# Minibinder mutations against an Imm33 domain protein

Target, Immunity protein Imm33 domain-containing protein from Micrococcales: MTDHLSAPTFVAHAGGAVVSRRILDGTGSIKWLLREEPAHPADSGWRFLSAIDDDEYARDPANMVALDFATVAAIEPAVFSIYHLPVGSDLQLVVENGGRHFLDNITGVELLHPAQGDDQPS

Starting binder, 68 residues: RRLRLEISIERRYERDRRGRRYVVYEFSIQIGNNSYRFRIYVPEGEEDEVDELIEEMIELLEERARQQ

Folding the sequences together gives this model.
Amino acid sequence: MTDHLSAPTFVAHAGGAVVSRRILDGTGSIKWLLREEPAHPADSGWRFLSAIDDDEYARDPANMVALDFATVAAIEPAVFSIYHLPVGSDLQLVVENGGRHFLDNITGVELLHPAQGDDQPS
Amino acid sequence: RRLRLEISIERRYERDRRGRRYVVYEFSIQIGNNSYRFRIYVPEGEEDEVDELIEEMIELLEERARQQ
Repeated sequence: MTDHLSAPTFVAHAGGAVVSRRILDGTGSIKWLLREEPAHPADSGWRFLSAIDDDEYARDPANMVALDFATVAAIEPAVFSIYHLPVGSDLQLVVENGGRHFLDNITGVELLHPAQGDDQPS
Repeated sequence: RRLRLEISIERRYERDRRGRRYVVYEFSIQIGNNSYRFRIYVPEGEEDEVDELIEEMIELLEERARQQ
């Protein structure tokens, strides 16, 4: 059985992400995940916004903070599974009854957790 | 009154059909009422840096759980 011919999905030089302060202070839950062109070599391009961030809030750089990968992962471990996705990725996180799913906003399709575990196609 | 934190990360080595080796990490993490189950695929030779990232994340999670 061919199980996982896909290329490896995680590369170790993760870089940092720009994250809404409301996610850090716990007043907003992580909801929107998009990857923009990196602004400098240490920037992954990932931008994480809370569910309560409107466009005006998100446009103000004072409301955003740069975090290294381990700090982001400690807030949301599932980022390990999507951090490799290319510039231009635009996702939403859906959390229901403690379960997590990523939806691709461009295609409208649910991601089955990138690098899907034990569903081996035959 | 600690935050529930359970972390299980298993590693195994696999080869694809072309003989390339990689490490599969299987994550199973519970943080309070949130459950995380996924796997990642890491090229052979990259696992030390990934292990450092995982260890750093775990330390931060454990500190958070103690403060709850």

The site centres on a largely nonpolar, helical stretch of the target from F69 to S81, flanked by P8 to H13, N97 to R100 and a loop around H113. The binder meets it with a sheet and a helix. Every structure and binding outcome here is computed, not measured. Each candidate is compared with its parent, the best design so far.

## 1. F38K

Binder F38, in strand 3, lies against target P77, A78, F80 and S81. With F38K, the binder is predicted to bind far more loosely. No reliable pose emerges, probably because a charge is costly to bury on this nonpolar patch.

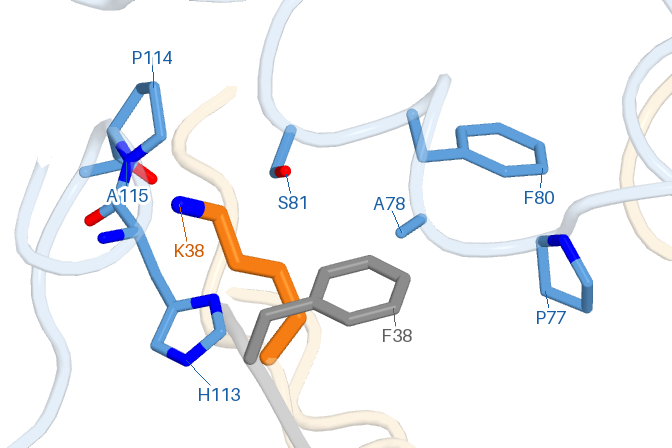
F38K laid onto the parent's pose, with the old side chain gray, the new one orange and target residues, including P77 and F80, blue. Throughout, dashed lines are the polar contacts of just the one model drawn; the text goes by what most predictions agree on, which may be fewer bonds.

## 2. I40K

Binder I40, in strand 3, touches target F10, F80 and S81. Predicted binding of the I40K variant is essentially unchanged, so the parent stays. In a shifted pose, lysine touches only S81, suggesting that isoleucine's nonpolar contacts are dispensable.

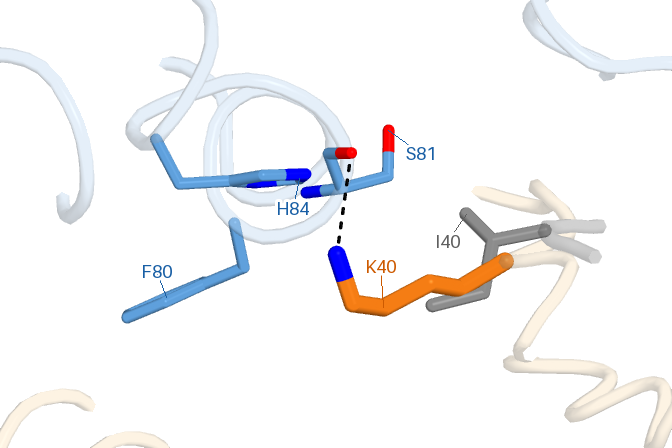
I40K near target F80, S81 and H84, with the parent laid onto the new pose.

## 3. L60M

L60, in the binder's helix, rests on target A70, T71 and A74. The L60M form is modelled on a par with the parent and is not kept. The pose shifts and methionine trades T71 for target A73 and F80. Either nonpolar side chain seems to serve.

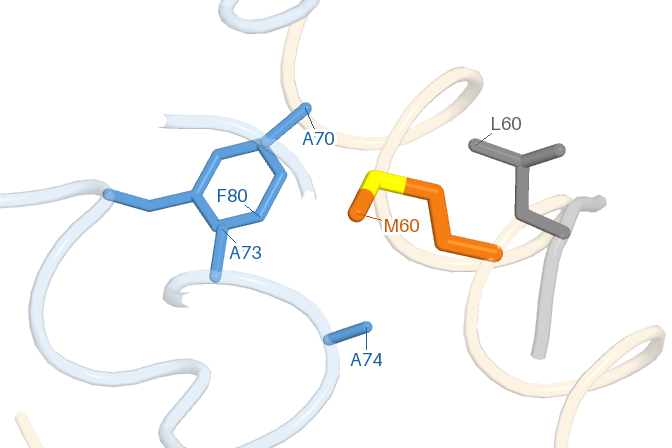
L60M beside target A70, A73, A74 and F80, in the new pose.

## 4. E14Y

Binder E14, in strand 1, has no lasting target contact. With E14Y, the binder is predicted to bind more tightly, and it becomes the parent. Tyrosine lies against target D119, and in the shifted pose binder P43 reaches target T9 while binder E49 hydrogen-bonds to target H13. Replacing a negative charge with a neutral ring plausibly suits the acidic D118 and D119.

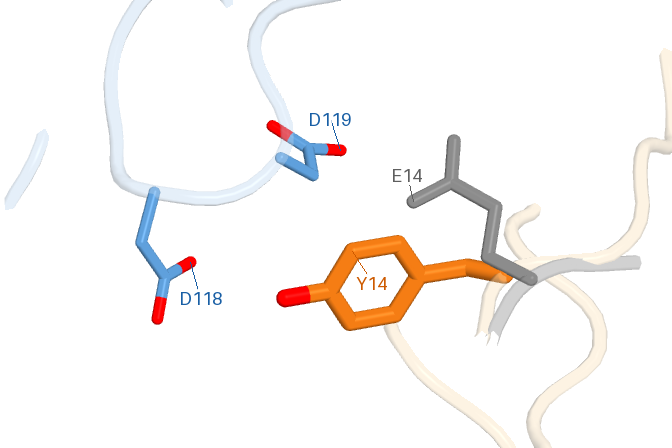
E14Y beside target D118 and D119, in the new pose.

## 5. Y41W

Binder Y41, in strand 3, pairs its backbone with target F10 and hydrogen-bonds to target D119. Predicted binding of the Y41W variant is impaired. Tryptophan instead meets target L112, H113 and P114, bonding to the L112 backbone, while binder F27 and F38 leave target F80. The larger ring may draw the sheet off the central patch.

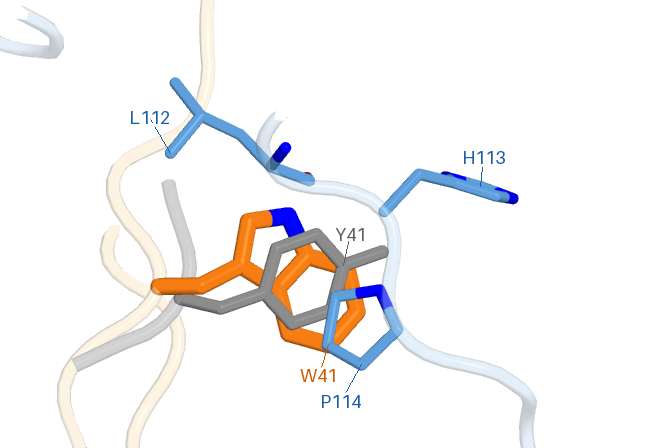
Y41W beside target L112, H113 and P114, in the new pose.

## 6. I29L and I31L

Binder I29 and I31, in strand 2, both touch target P77. The I29L/I31L form is predicted to perform far worse than the parent. L29 keeps P77, L31 loses it, and binder F27 and F38 come off target F80. Beta-branched isoleucine may support the strand better, though neither mutation is tested alone.

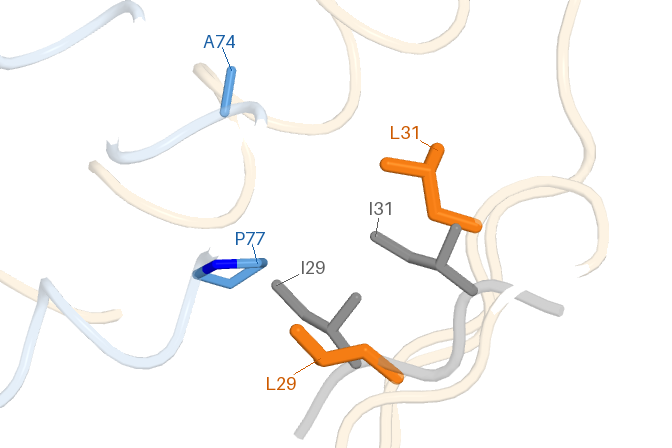
I29L and I31L near target A74 and P77.

## 7. I54L

I54, in the binder's helix, sits against target F80. With I54L, the binder is expected to bind far more loosely. Leucine still touches F80, but the backbone bond from binder Y41 to target F10 disappears. Side-chain shape may matter, although the contacts hardly explain so large a drop.

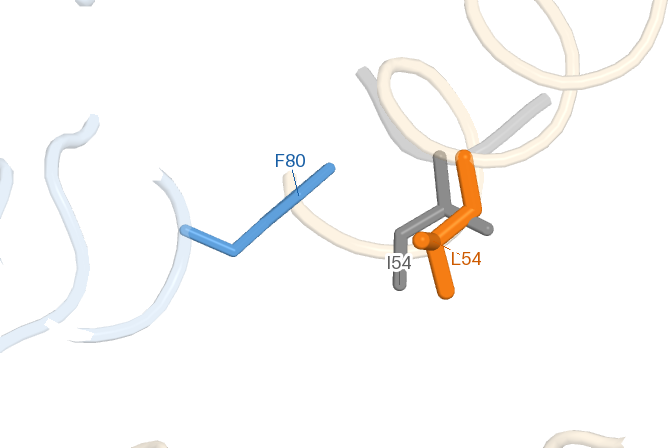
I54L beside target F80.

## 8. L61I

L61, further along the binder's helix, touches target A74. Computed binding of the L61I variant is severely impaired. Isoleucine meets target P77 instead, binder I31 loses P77, and binder F27 and F38 lose target F80. Branching close to the backbone probably alters how the helix seats.

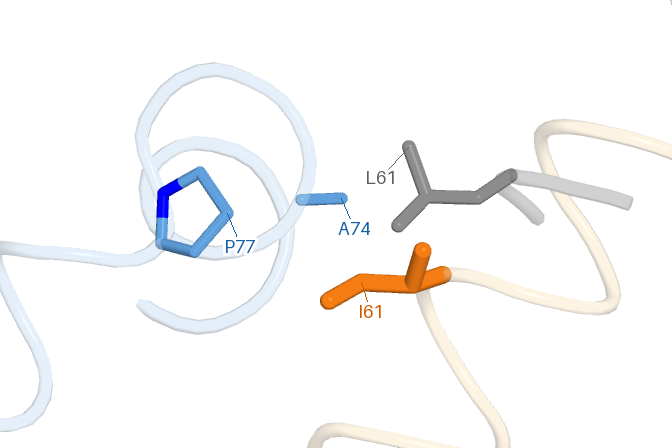
L61I near target A74 and P77.

## 9. E49D and L61E

In the binder's helix, E49 touches target A12 and hydrogen-bonds to target H13, while L61 covers target A74. The E49D/L61E form is predicted to fare far worse than the parent. It has no dependable pose. Aspartate's shorter reach, a charge against A74, or both could be responsible.

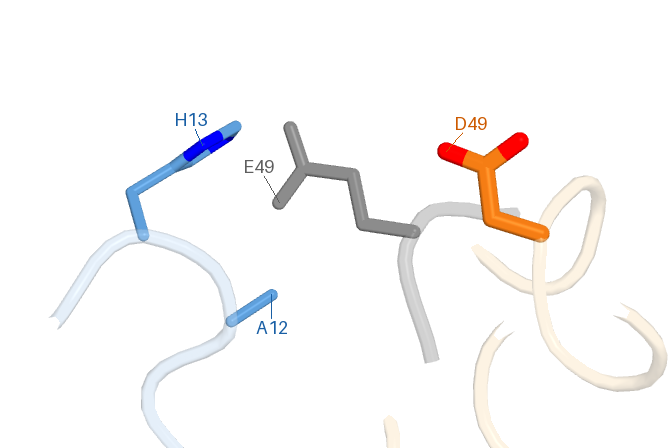
E49D laid onto the parent's pose, near target A12 and H13.

## 10. N34W and E49T

Binder N34, in strand 3, grazes target R100, and binder E49 engages target A12 and H13. With N34W and E49T, modelled binding is far looser. Neither new residue holds a contact, and the pose shifts. Losing the H13 bond may contribute, but its effect cannot be separated from tryptophan's bulk.

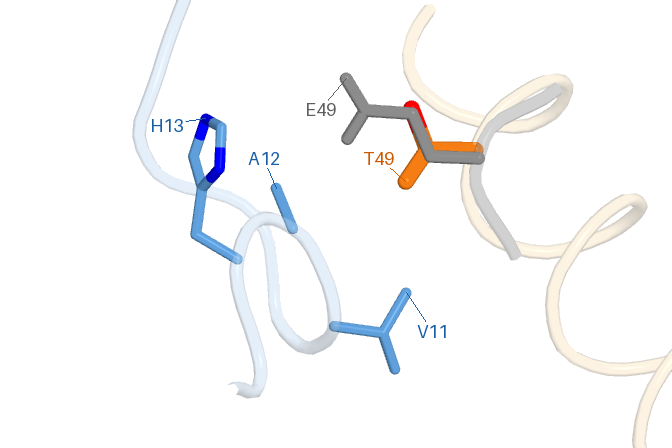
E49T near target V11, A12 and H13.

## 11. N34R and Y36T

Binder N34 skims target R100, while binder Y36 lies across target E76, P77 and R100, hydrogen-bonding to the last. Predicted binding of the N34R/Y36T variant is greatly impaired. R34 brushes target I75, and T36 keeps the hydrogen bond but loses E76. Lost ring surface and repulsion from R100 are both possible causes.

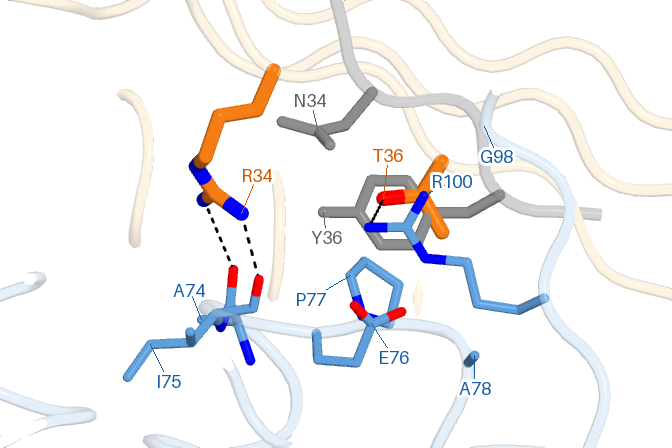
N34R and Y36T near target I75, E76, P77 and R100.

## 12. N34R

Here binder N34, at the fringe of target R100, changes alone. The N34R form is predicted to perform worse than the parent. Arginine finds no steady partner, and binder F27 and F38 slip off target F80, perhaps because R100 repels the new charge. The larger loss in candidate 11 suggests that Y36T adds its own cost.

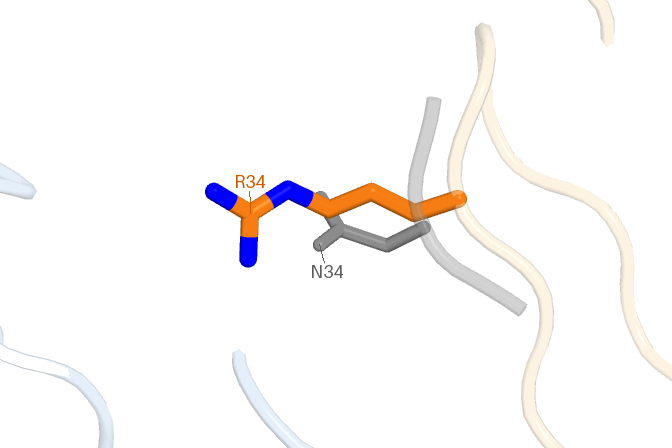
N34R in the new pose, with no target residue close enough to draw.

## 13. R20K

Binder R20, in strand 2, only brushes target D3. With R20K, the binder is predicted to bind more loosely. Lysine holds no contact, and the shifted pose loses the bonds from binder Y41 and E49 to target F10 and H13, respectively. Why so mild a mutation does this is unclear.

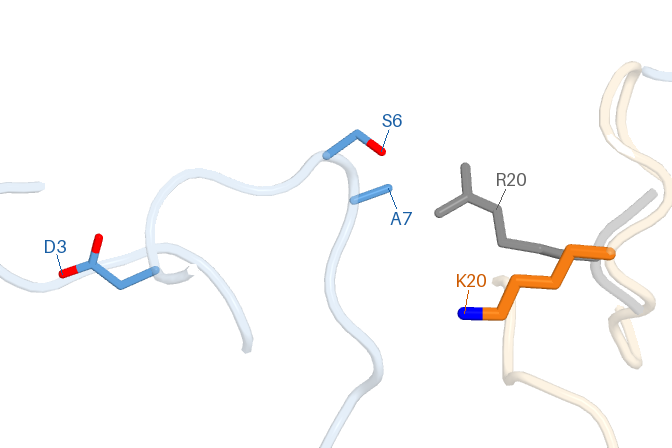
R20K near target D3, S6 and A7.

## 14. Y22W

Binder Y22, also in strand 2, has marginal contact with target T9. Computed binding of the Y22W variant is impaired. Tryptophan makes no lasting contact and the binder adopts a different pose. The local contacts offer no clear reason.

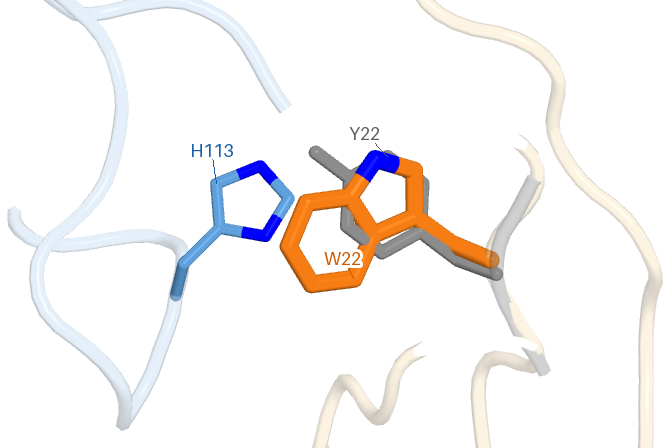
Y22W near target H113, in the new pose.

## 15. F38M and M57R

Binder F38 covers target P77, A78, F80 and S81, and M57 in the binder's helix covers target A73, A74, P77 and F80. The F38M/M57R form is predicted to perform far worse than the parent. No trustworthy pose results. Removing a ring and introducing a charge could each disrupt the nonpolar centre.

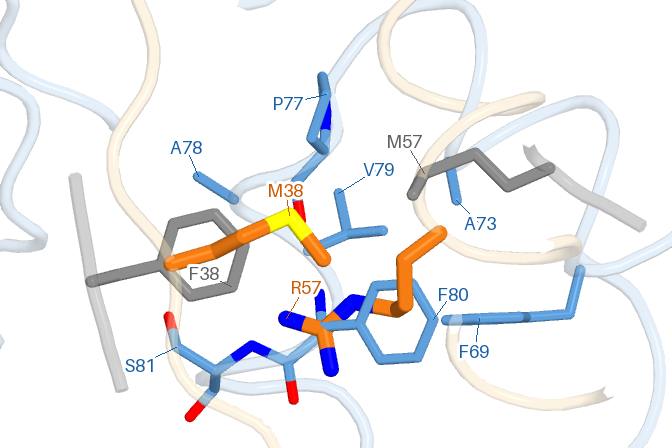
F38M and M57R laid onto the parent's pose, near target A73, P77, A78 and F80.

## 16. R37Y and I40A

In binder strand 3, R37 grazes target H113 and I40 touches target F10 and F80. With R37Y and I40A, the binder is predicted to bind more tightly, and both mutations join E14Y in the new parent.

Y37 lies on target G98 and G99 and pairs its backbone with target G98 and R100, while A40 keeps F80. As the pose shifts, the backbone of binder R39 bonds to target S81, and binder V50 gains F80 as binder F38 loses it. The bond from binder Y41 to target F10 also goes. Better strand pairing may outweigh these losses, and the small alanine may allow the shift, but neither mutation can be credited alone.

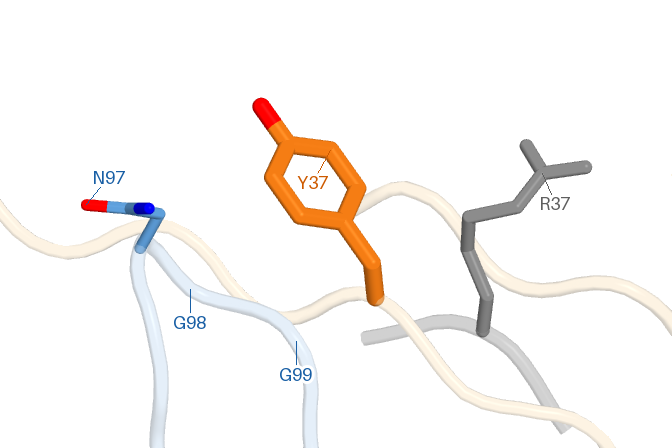
R37Y beside target N97, G98 and G99.

## 17. Y37W and M57H

Binder Y37 pairs with target G98 and R100, and binder M57 spans target A73, A74, P77 and F80. Predicted binding of the Y37W/M57H variant is severely impaired. W37 retains the backbone pairing, while H57 bonds to the A73 backbone but loses A74. A rigid, polar ring may fit this patch poorly, though tryptophan could also contribute.

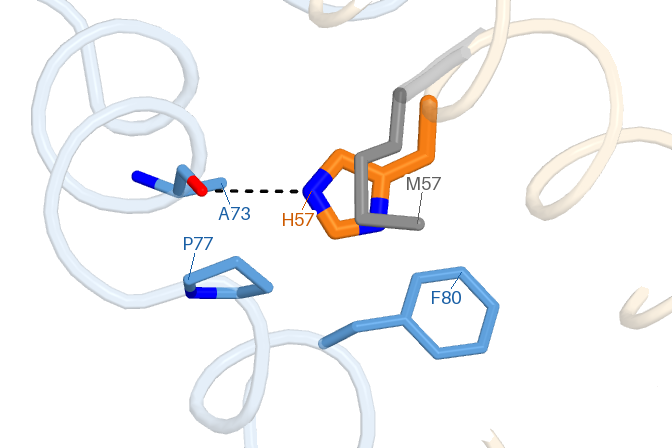
M57H beside target A73, P77 and F80, in the new pose.

## 18. M57E and L61M

Binder M57 occupies the same central patch, and binder L61 rests on target A74. The M57E/L61M form is expected to perform far worse than the parent. E57 only skims target V11, A70, A73 and A74, and M61 moves to target P77. Glutamate likely resists burial, although the change at 61 may share the blame.

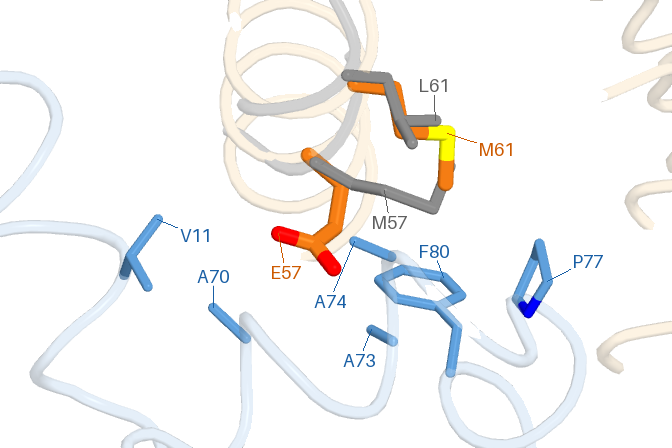
M57E and L61M near target A73, A74, P77 and F80, in the new pose.

## 19. E46Y

E46, in a binder loop, lightly touches target P8 and T9. With E46Y, the binder is predicted to bind much like the parent, which stays. Tyrosine gains target F10, and binder Y22 reaches target A115, but these peripheral contacts seem to add little.

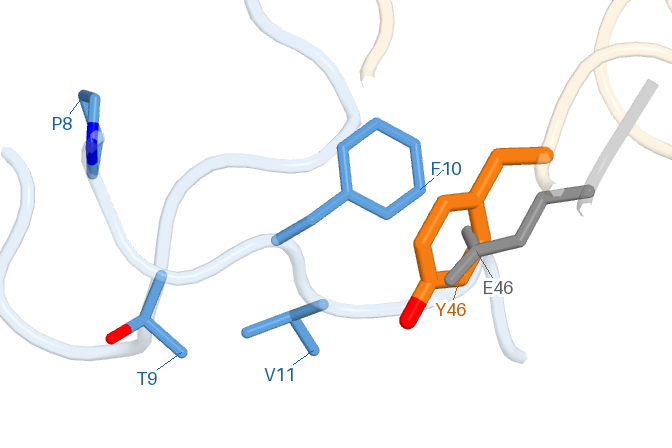
E46Y near target P8, T9, F10 and V11.

## The best design and what the target wants

The best design is candidate 16, carrying E14Y, R37Y and I40A. Its interface is modelled with confidence, and its predicted binding is far better than that of the starting binder.

Final sequence: RRLRLEISIERRYYRDRRGRRYVVYEFSIQIGNNSYYFRAYVPEGEEDEVDELIEEMIELLEERARQQ

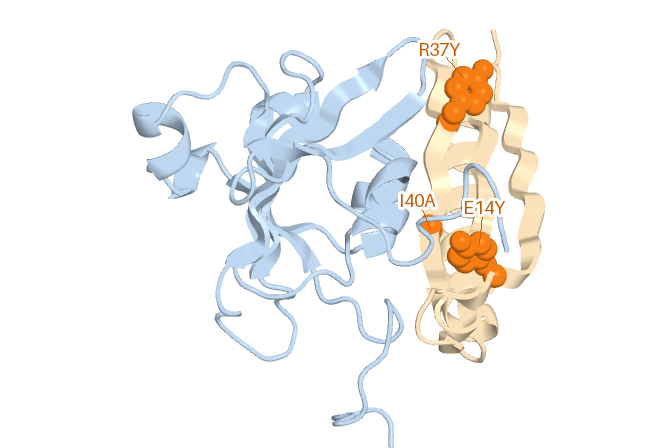
The final complex, with the target pale blue, the binder pale orange and the side chains that differ from the start as orange spheres.

The predictions favor nonpolar cover over target A73, A74, P77 and F80, supplied by binder F27, I29 and F38 in the sheet and L53, I54, M57 and L61 in the helix. Shape counts too, with isoleucine preferred at 54 and leucine at 61. Binder positions 40 and 60 are more forgiving.

Around this centre, they favor tyrosine at binder 14, towards the target's C-terminal loop, and at 36 and 41. They also favor backbone pairing with target G98 and R100, seen with binder Y37 alongside A40. Pairing with G98 alone appears insufficient, since several poorer candidates have it.

The models disfavor lysine at binder 38, arginine at 34, and tryptophan at 22 or 41. Every candidate with a charged or polar residue at 57 is predicted to bind far worse, although each carries a second mutation. Even conservative changes, such as R20K or I29L with I31L, can move the whole pose and weaken predicted binding.